# Side-chain swaps in a minibinder against a CBS domain protein

The target is a CBS domain-containing protein from the TACK group.

Target sequence: MKVEDYMTTEVVIVDEEKSVADIAVIMGRERIGSVIVASGGKPKGIFTERDLLTTFLKEGKSLAVAVKEYASTPLIVAPAGISIYEAAYIMADKHIRRLPLVEEEELVGIITARDLVEAYAK

Starting minibinder: VDEPELIRGLGDILIRRLFAFDGYDDDDAEELFDALIAYLRKTASPDNSDVIEEVERRFRRVLRERA

This is the structural model for those sequences.
């Protein structure tokens, strides 16, 4: 089973200077759990709803800060042609729950630990 | 940022988290929600208190439906 058959292709990319508050609006509106953070259009990191809830809400930090200060970097990616088992290994090895996928160095999707659970249930 | 949209967006994120498989349990979701309401009551415009109440009612309803 290949990750490209289970991945989400609607990847939201935001500029690194965008505020965490703006990203929270996007996450709520688009019903997404992560955004890719880019500098000059080049993906550099990822910011997740876990980051928002644990880093900001629990600690009472202002949301009016640029996301670049808090995005996870460097961005860990994998080829979209890998299997779901290879994706699971990478997620476990790198301690991540979301894995961006590339084809010819272009971001084409994201697979999550939840996607893997749902793939196994089928 | 439009403050009503931010308030609703944060509420939506927390409600969606009640159903996530990402290692948080339901007790964390209630604690995070109480923290969100406290934060919004402290920092948001008084003009948006009705939006805060809307979010609070929606979250409480979802919790009761899960009980």
């Amino acid at each position: 089973m290949k990750v490209e058959d289970y991945m989400t292709t609607e990847v939201v990319i935001v500029d690194e200077e965008k505020s965490v508050a703006d990203i929270a609006v996007i996450m709520g509106r688009e019903r997404i759990g992560s955004v890719i953070v880019a500098s000059g259009g080049k993906p550099k990191g990822i910011f997740t709803e876990r980051d928002l809830l644990t880093t900001f809400l629990k600690e009472g930090k202002s949301l009016a800060v640029a996301v670049k200060e808090y995005a996870s970097t460097p961005l860990i990616v994998a080829p979209a042609g890998i299997s779901i088992y290879e994706a699971a290994y990478i997620m476990a090895d790198k301690h991540i729950r979301r894995l961006p996928l590339v084809e010819e160095e272009e971001l084409v999707g994201i697979i999550t630990a939840r996607d893997l659970v749902e793939a196994y249930a089928k | 940022v439009d403050e009503p949209e931010l308030i609703r967006g944060l509420g939506d994120i927390l409600i969606r988290r009640l159903f996530a498989f990402d290692g948080y349990d339901d007790d964390d979701a209630e604690e995070l929600f109480d923290a969100l309401i406290a934060y919004l009551r402290k920092t948001a415009s008084p003009d948006n208190s009705d939006v805060i109440e809307e979010v609070e009612r929606r979250f409480r309803r979802v919790l009761r439906e899960r009980a």

All structures and binding effects here are predictions, not measurements, and may be mistaken.

Step 1. Asp12Ala + Ile13Leu, in the binder's first helix, ranks worse than the starting design, which remains the current lead. Ile13 nestles among target residues Ala24, Met27, Glu49 and Leu53, whereas leucine reaches only Met27 and Gly28. Ala12 also gives up the aspartate's faint touch on target Gly28. Leucine branches farther from the backbone than isoleucine and may fit this patch less well, though either swap could be responsible.

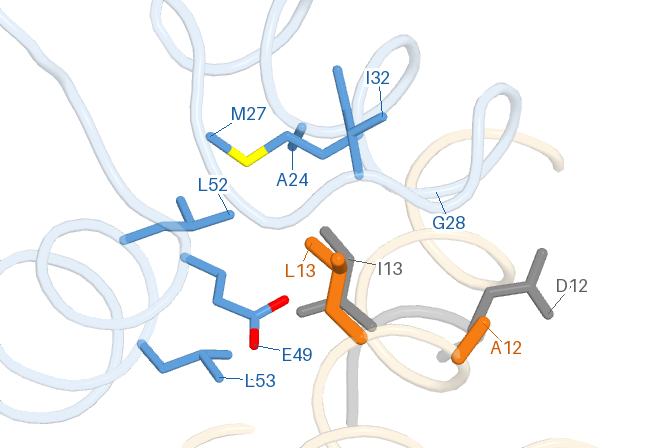
Asp12Ala + Ile13Leu, with old side chains in gray, new ones in orange, and target residues including Ala24, Met27, Gly28 and Leu53 in blue. Only one of the repeated predictions is pictured each time, with dashes for its possible hydrogen bonds; the text counts only contacts that most of the models share.

Step 2. With Leu6Lys + Ile13Phe, computed binding drops sharply. The binder can no longer be placed reliably on the target, so only the old contacts offer clues. Leu6 lies against target Ala21, Val25 and Leu63, a greasy surface that probably suits a charged lysine poorly, and phenylalanine may be too bulky for the space Ile13 fills.

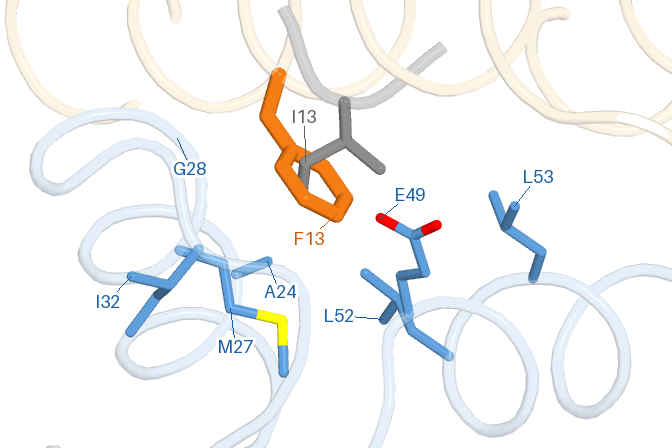
The Ile13Phe swap of this pair, with target Ala24, Met27, Glu49 and Leu53.

Step 3. Ile13Phe alone is predicted to be strongly deleterious. Again no trustworthy complex emerges, so this swap is enough to do the damage even with Leu6 intact. The likely reason is that target Ala24, Met27, Glu49 and Leu53 leave room for a compact, branched side chain but not for a rigid ring.

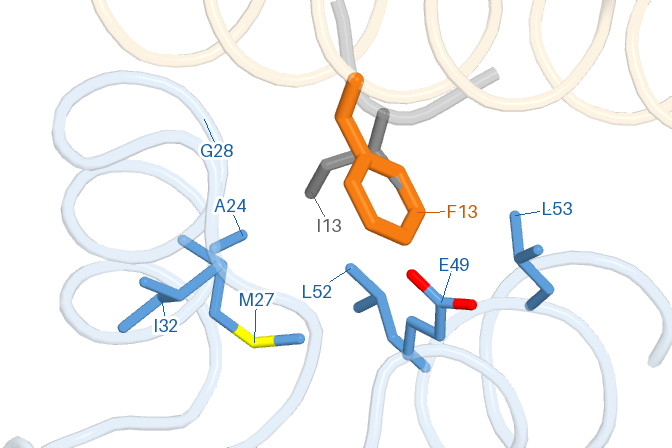
Ile13Phe on its own, among target Ala24, Met27, Glu49 and Leu53.

Step 4. Asp28His + Leu32Trp, in a binder loop and the second helix, leaves predicted binding essentially unchanged and is not kept. Leu32 leans on target Lys58, which Asp28 only grazes. His28 finds no lasting partner, while Trp32 settles against target Leu53 and Thr54, and binder Ile13 loses touch with Leu53. The larger side chain seems to trade one set of contacts for another.

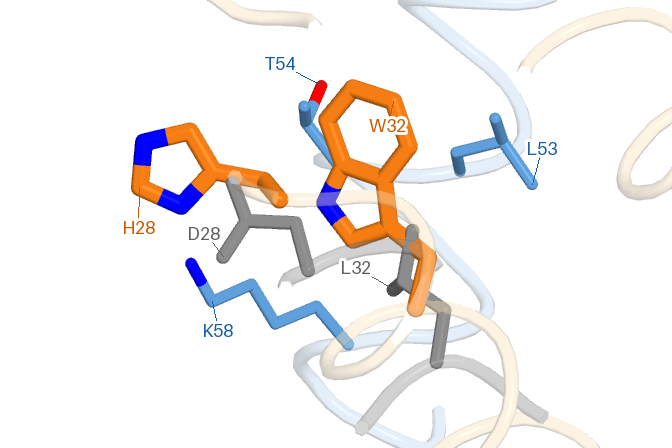
Asp28His + Leu32Trp beside target Leu53, Thr54 and Lys58.

Step 5. Phe21Glu + Tyr24Leu, at the end of the first helix and in the following loop, is predicted to be neutral, and the current lead stands. Phe21 skims target Arg114, and Tyr24 rests on target Arg50 and Thr54. Neither replacement holds a contact, which suggests that these rings contribute little in this design.

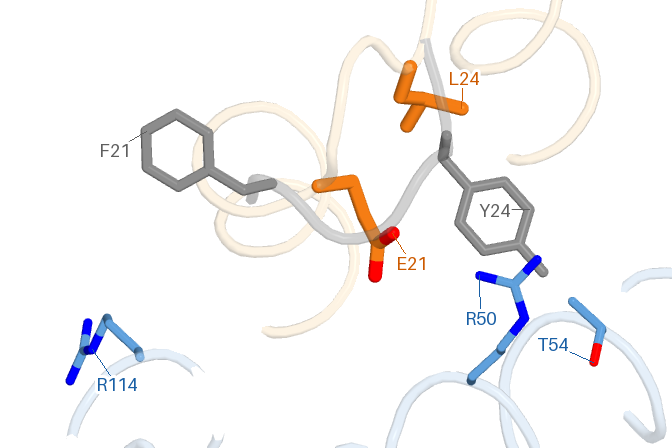
Phe21Glu + Tyr24Leu near target Arg50, Thr54 and Arg114.

Step 6. Val1Pro + Arg17Tyr ranks better and becomes the current lead. Arg17, in the first helix, holds a positive charge close to target Arg50. Tyrosine removes that repulsion, keeps the contact with target Leu53 and also lies against Glu49 and Arg50. At the binder's tip, Pro1 retains target Ala21 and exchanges Asp22 for Val25, while binder Ile13 picks up target Leu52. Charge relief is an appealing explanation, but the proline's share cannot be separated out.

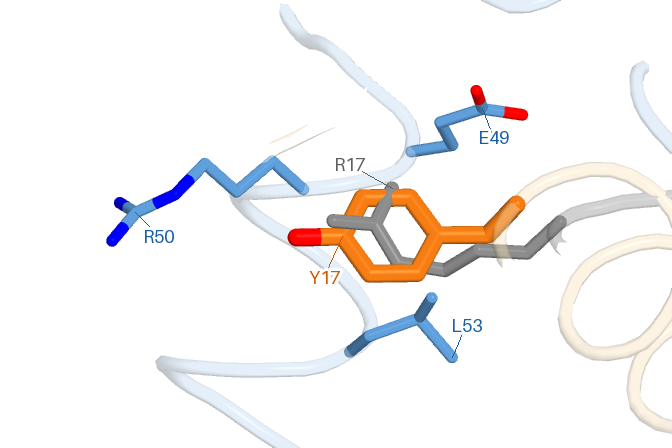
Arg17Tyr with target Glu49, Arg50 and Leu53.

Step 7. Ala35Thr, in the second helix, reduces predicted binding. Both side chains sit just within reach of target Leu57 and Lys58, so the contacts do not explain the loss. One possibility is that threonine, which branches next to the backbone, is less comfortable in a helix than alanine.

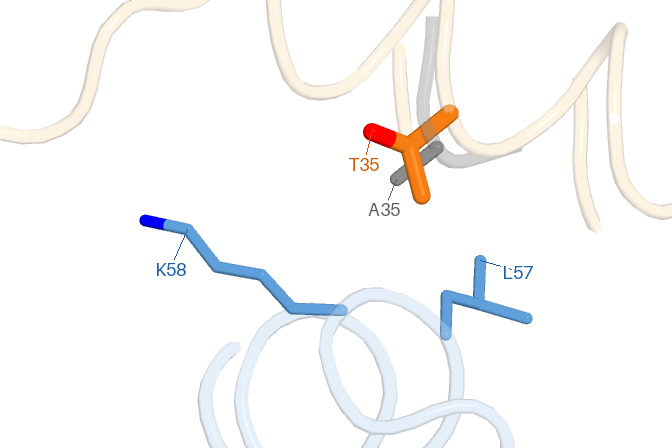
Ala35Thr next to target Leu57 and Lys58.

Step 8. Computed binding goes up with Arg16His + Phe21Glu, and both first-helix swaps are carried forward. Arg16 forms a salt bridge with target Glu49 and a hydrogen bond to the backbone of Ile32. His16 instead hydrogen-bonds to Glu49 and the backbone of target Arg31, fitting closely against these residues and Ile32. Glu21 gives up the ring's contacts in the current lead, with target Arg114 and Val117, for a salt bridge to target Arg98, though it comes near the like-charged Glu49. New hydrogen bonds also join binder Tyr17 to target Arg50, and the backbone of binder Ala20 to target Arg114. The gain may come from this polar network as a whole. Glu21 finds no partner in step 5, so its role seems to depend on its neighbors.

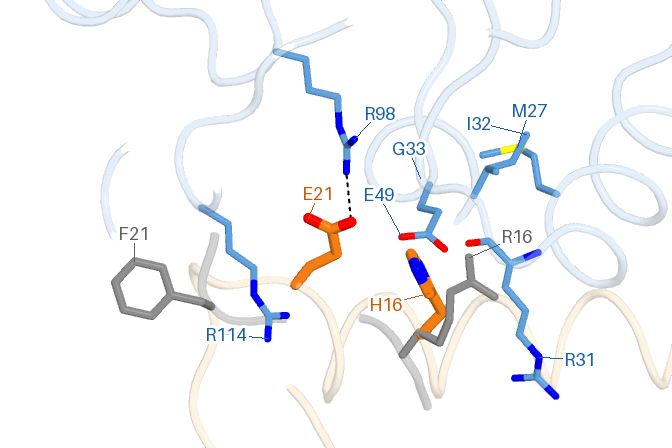
Arg16His + Phe21Glu with target Arg31, Ile32, Glu49, Arg98 and Arg114.

Step 9. Glu21Trp + Asp22Tyr ranks far below the current lead. Trp21 lies against target Arg97, but the salt bridge to Arg98 is gone. In the adjoining loop, Tyr22 loses the aspartate's light contacts with target Arg97, Ala113 and Arg114. Binder Ala20 also loses its hydrogen bond, and binder His16 its snug fit against target Glu49. Replacing acids with bulky rings probably squanders the charge match with this arginine-rich region.

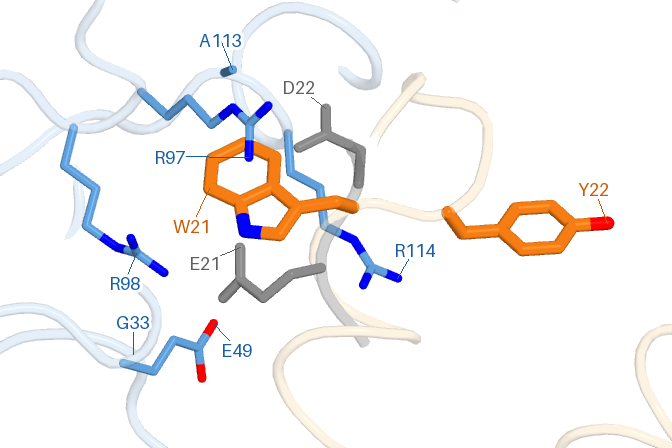
Glu21Trp + Asp22Tyr with target Glu49, Arg97, Arg98 and Arg114.

Step 10. Tyr39Gly, in the second helix, greatly reduces predicted binding. Tyr39 covers target Leu57, Gly60 and Leu63 and hydrogen-bonds to the backbone of Lys61. With glycine, the binder's placement becomes uncertain. Losing the ring probably removes an anchor, and glycine's flexibility may loosen the helix as well.

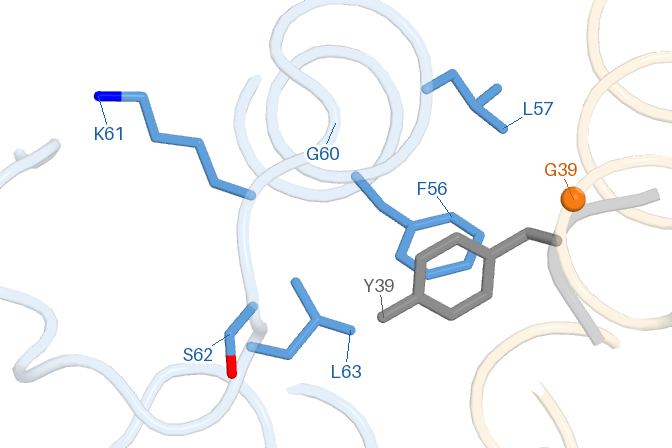
Tyr39Gly with target Leu57, Gly60, Lys61 and Leu63.

Step 11. For Leu36Phe + Tyr39His, the predicted effect is strongly deleterious. Leu36 and Tyr39 both press on target Leu57 from the second helix, and the variant yields no dependable bound arrangement. Phenylalanine might crowd this spot, or the smaller, more polar histidine might cover it poorly. The pair does not tell us which.

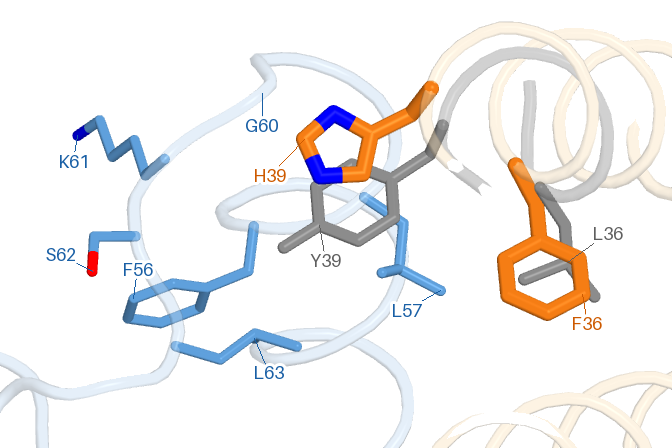
Leu36Phe + Tyr39His around target Leu57, Gly60 and Leu63.

Step 12. Asp12Asn improves predicted binding and joins the current lead. Aspartate simply rests against target Gly28. Asparagine keeps that contact, hydrogen-bonds to the Gly28 backbone and reaches target Arg31, while binder Ile13 also meets Gly28. The two side chains are nearly the same size, but the amide can donate a hydrogen bond to a backbone carbonyl and the charged carboxylate cannot, which plausibly explains the gain.

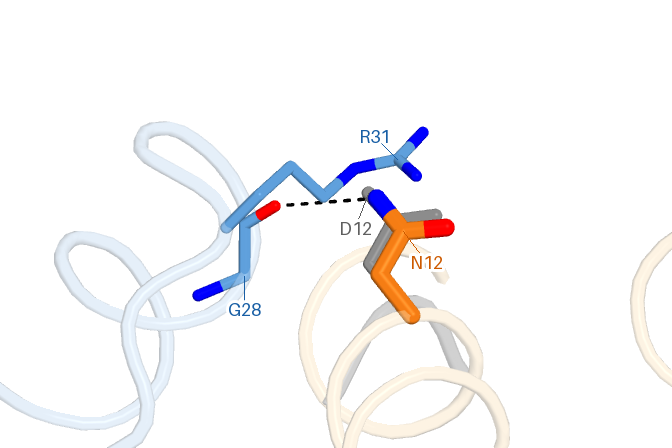
Asp12Asn beside target Gly28 and Arg31.

Step 13. Ala20Val + Val62Ala is predicted to be beneficial, and the pair is kept. Val20, in the first helix, makes the same backbone hydrogen bond to target Arg114 as alanine. Position 62, in the third helix, has no persistent target contact in either form. Elsewhere, binder Asp26 gains a salt bridge to target Arg97, and binder Ile13 slips off target Gly28. The swapped residues' own contacts offer no explanation, so the effect may be indirect.

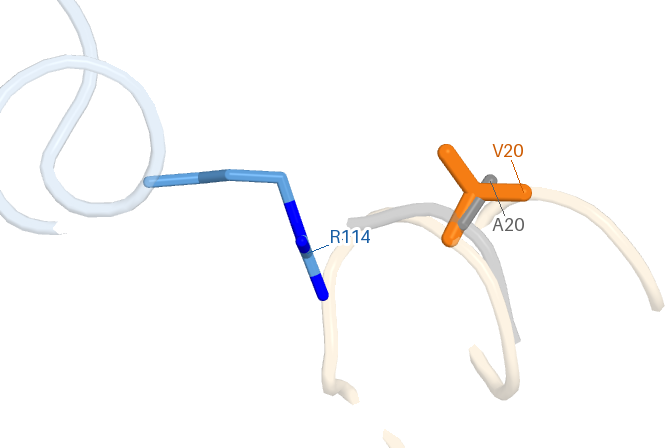
Ala20Val with target Arg114.

Step 14. With Leu6Val, computed binding goes down. Valine still touches target Ala21 and Val25, but binder Pro1 leaves those residues for target Leu63, and binder Glu5 comes away from Val25. The shorter side chain seems to change how the start of the first helix sits, with the cost falling on its neighbors.

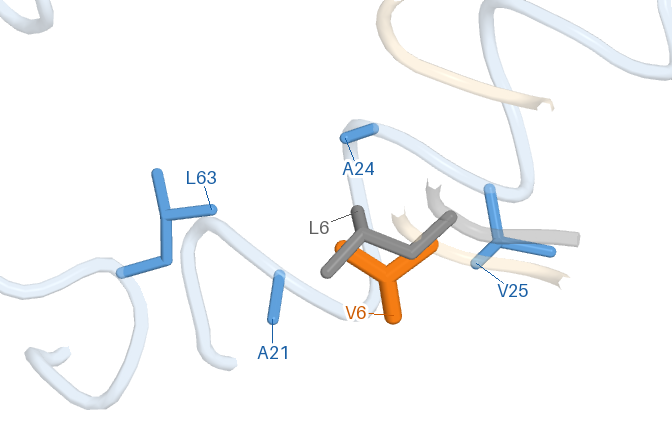
Leu6Val among target Ala21, Ala24, Val25 and Leu63.

Step 15. Leu10Met + Lys42Ala ranks about level with the current lead and is not adopted. In the first helix, Leu10 contacts target Leu52 and Leu63, while Met10 contacts Leu57 and Leu63. One hydrophobic side chain apparently stands in for the other on this leucine-rich surface. Position 42, in the second helix, does not engage the target as either lysine or alanine.

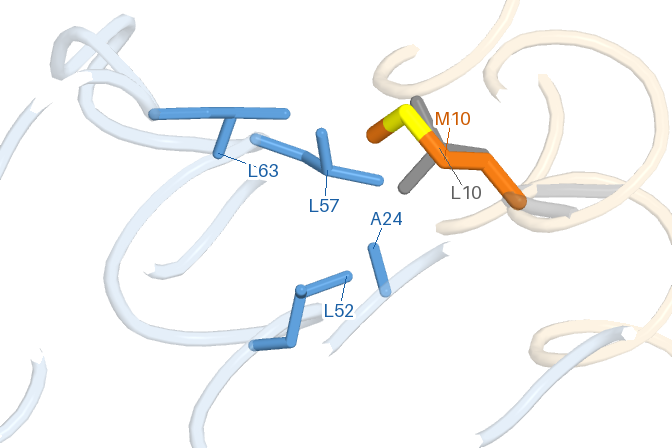
Leu10Met with target Leu52, Leu57 and Leu63.

Step 16. Leu6Val + Leu10Met lowers predicted binding. Met10 again shifts from target Leu52 to Leu57. Val6 holds on to target Ala21 and Val25, but binder Pro1 loses them, and the salt bridge from binder Glu5 to target Arg29 breaks. Given steps 14 and 15, valine is the likelier cause.

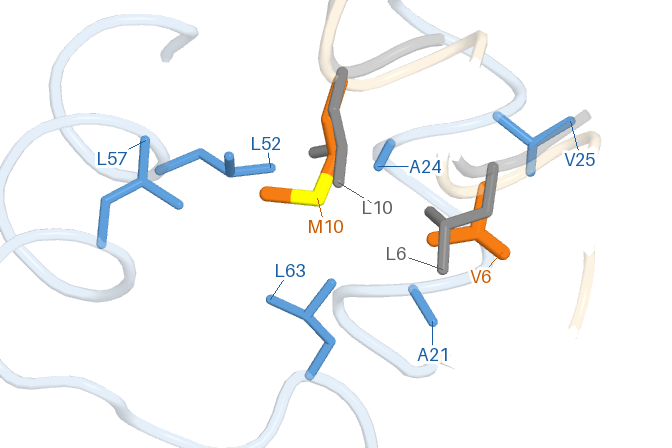
Leu6Val + Leu10Met with target Ala21, Val25, Leu52, Leu57 and Leu63.

Step 17. Leu6Val + Ser45Pro ranks worse than the current lead. Neither serine nor proline at loop position 45 makes a stable target contact. Val6 keeps target Ala21 and Val25, yet binder Pro1 once more lets go of them, and binder Leu10 moves from target Leu63 to Ala24. The recurring pattern suggests that leucine's length helps seat this end of the binder.

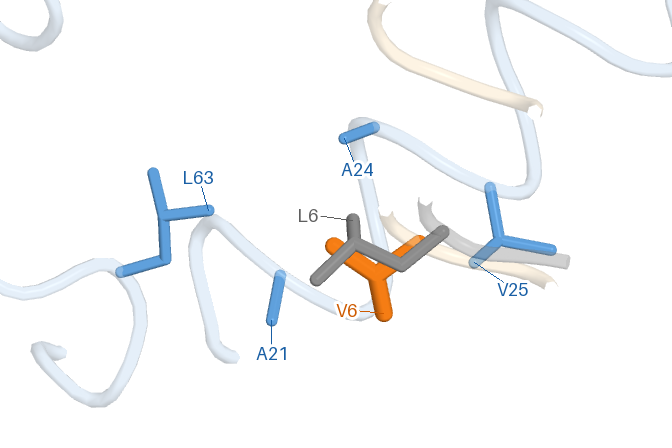
The Leu6Val swap of this pair, with target Ala21, Ala24, Val25 and Leu63.

Step 18. Glu21Leu is predicted to be deleterious and is dropped. Leucine cannot form the salt bridge to target Arg98 and only brushes it, along with Gly33, Glu49 and Arg114. Binder Asp22 and Asp26 also lose their salt bridges to target Arg114 and Arg97, respectively. New contacts from binder Ile13 and Tyr24 apparently do not compensate. As a lone swap, this is the clearest sign that an acid suits position 21 in this design.

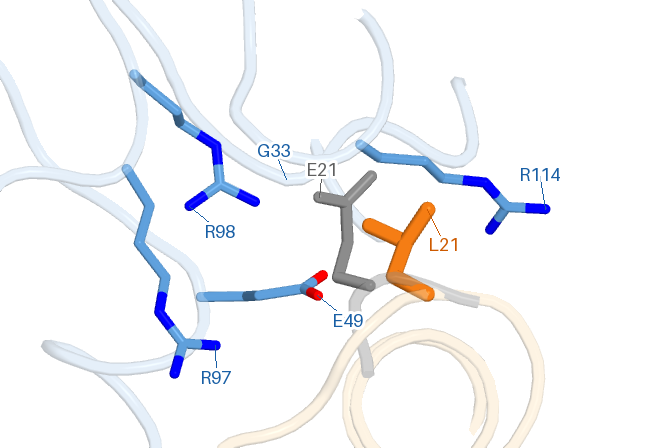
Glu21Leu with target Glu49, Arg97, Arg98 and Arg114.

The best design overall is the one from step 13, which ranks far better than the start and has a confidently predicted interface. It carries Val1Pro + Asp12Asn + Arg16His + Arg17Tyr + Ala20Val + Phe21Glu + Val62Ala.

Final minibinder: PDEPELIRGLGNILIHYLFVEDGYDDDDAEELFDALIAYLRKTASPDNSDVIEEVERRFRRALRERA

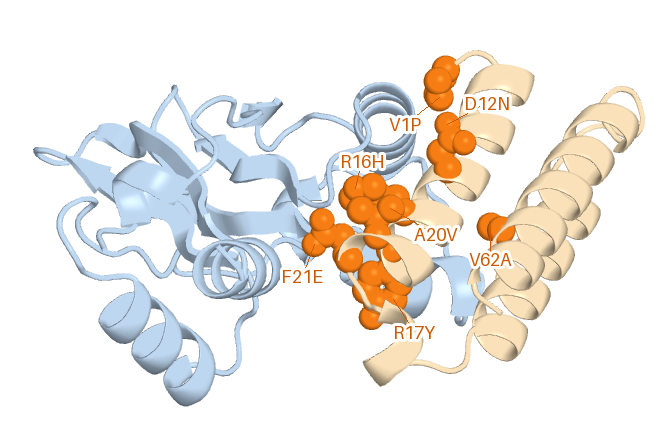
The final complex, with the target in pale blue, the binder in pale orange, and side chains that differ from the start as orange spheres.

Against this target, the predictions favor a first helix with a well-fitted hydrophobic face. Binder Leu6 meets target Ala21 and Val25, Leu10 meets target Leu52 and Leu63, and Ile13 and Leu14 share target Leu53. Position 10 appears to tolerate methionine, while positions 6 and 13 fare best with their original leucine and isoleucine. On the second helix, binder Leu36 and Tyr39 cover the area around target Leu57, and the tyrosine looks especially important.

Around that core, the predictions favor polar groups matched to the target's backbone and charges. Binder position 12 does well with an amide facing target Gly28. His16 and Tyr17 offer hydrogen bonds to target Glu49 and Arg50, although neither swap is tested alone. Acids at binder positions 21, 22, 26 and 27 pair with target Arg98, Arg114, Arg97 and Arg50, respectively, with the most direct support for Glu21.

The predictions argue against phenylalanine at binder position 13, valine at 6, threonine at 35, glycine at 39 and hydrophobic replacements for Glu21. More tentatively, they also discourage placing a positive charge beside target Arg50.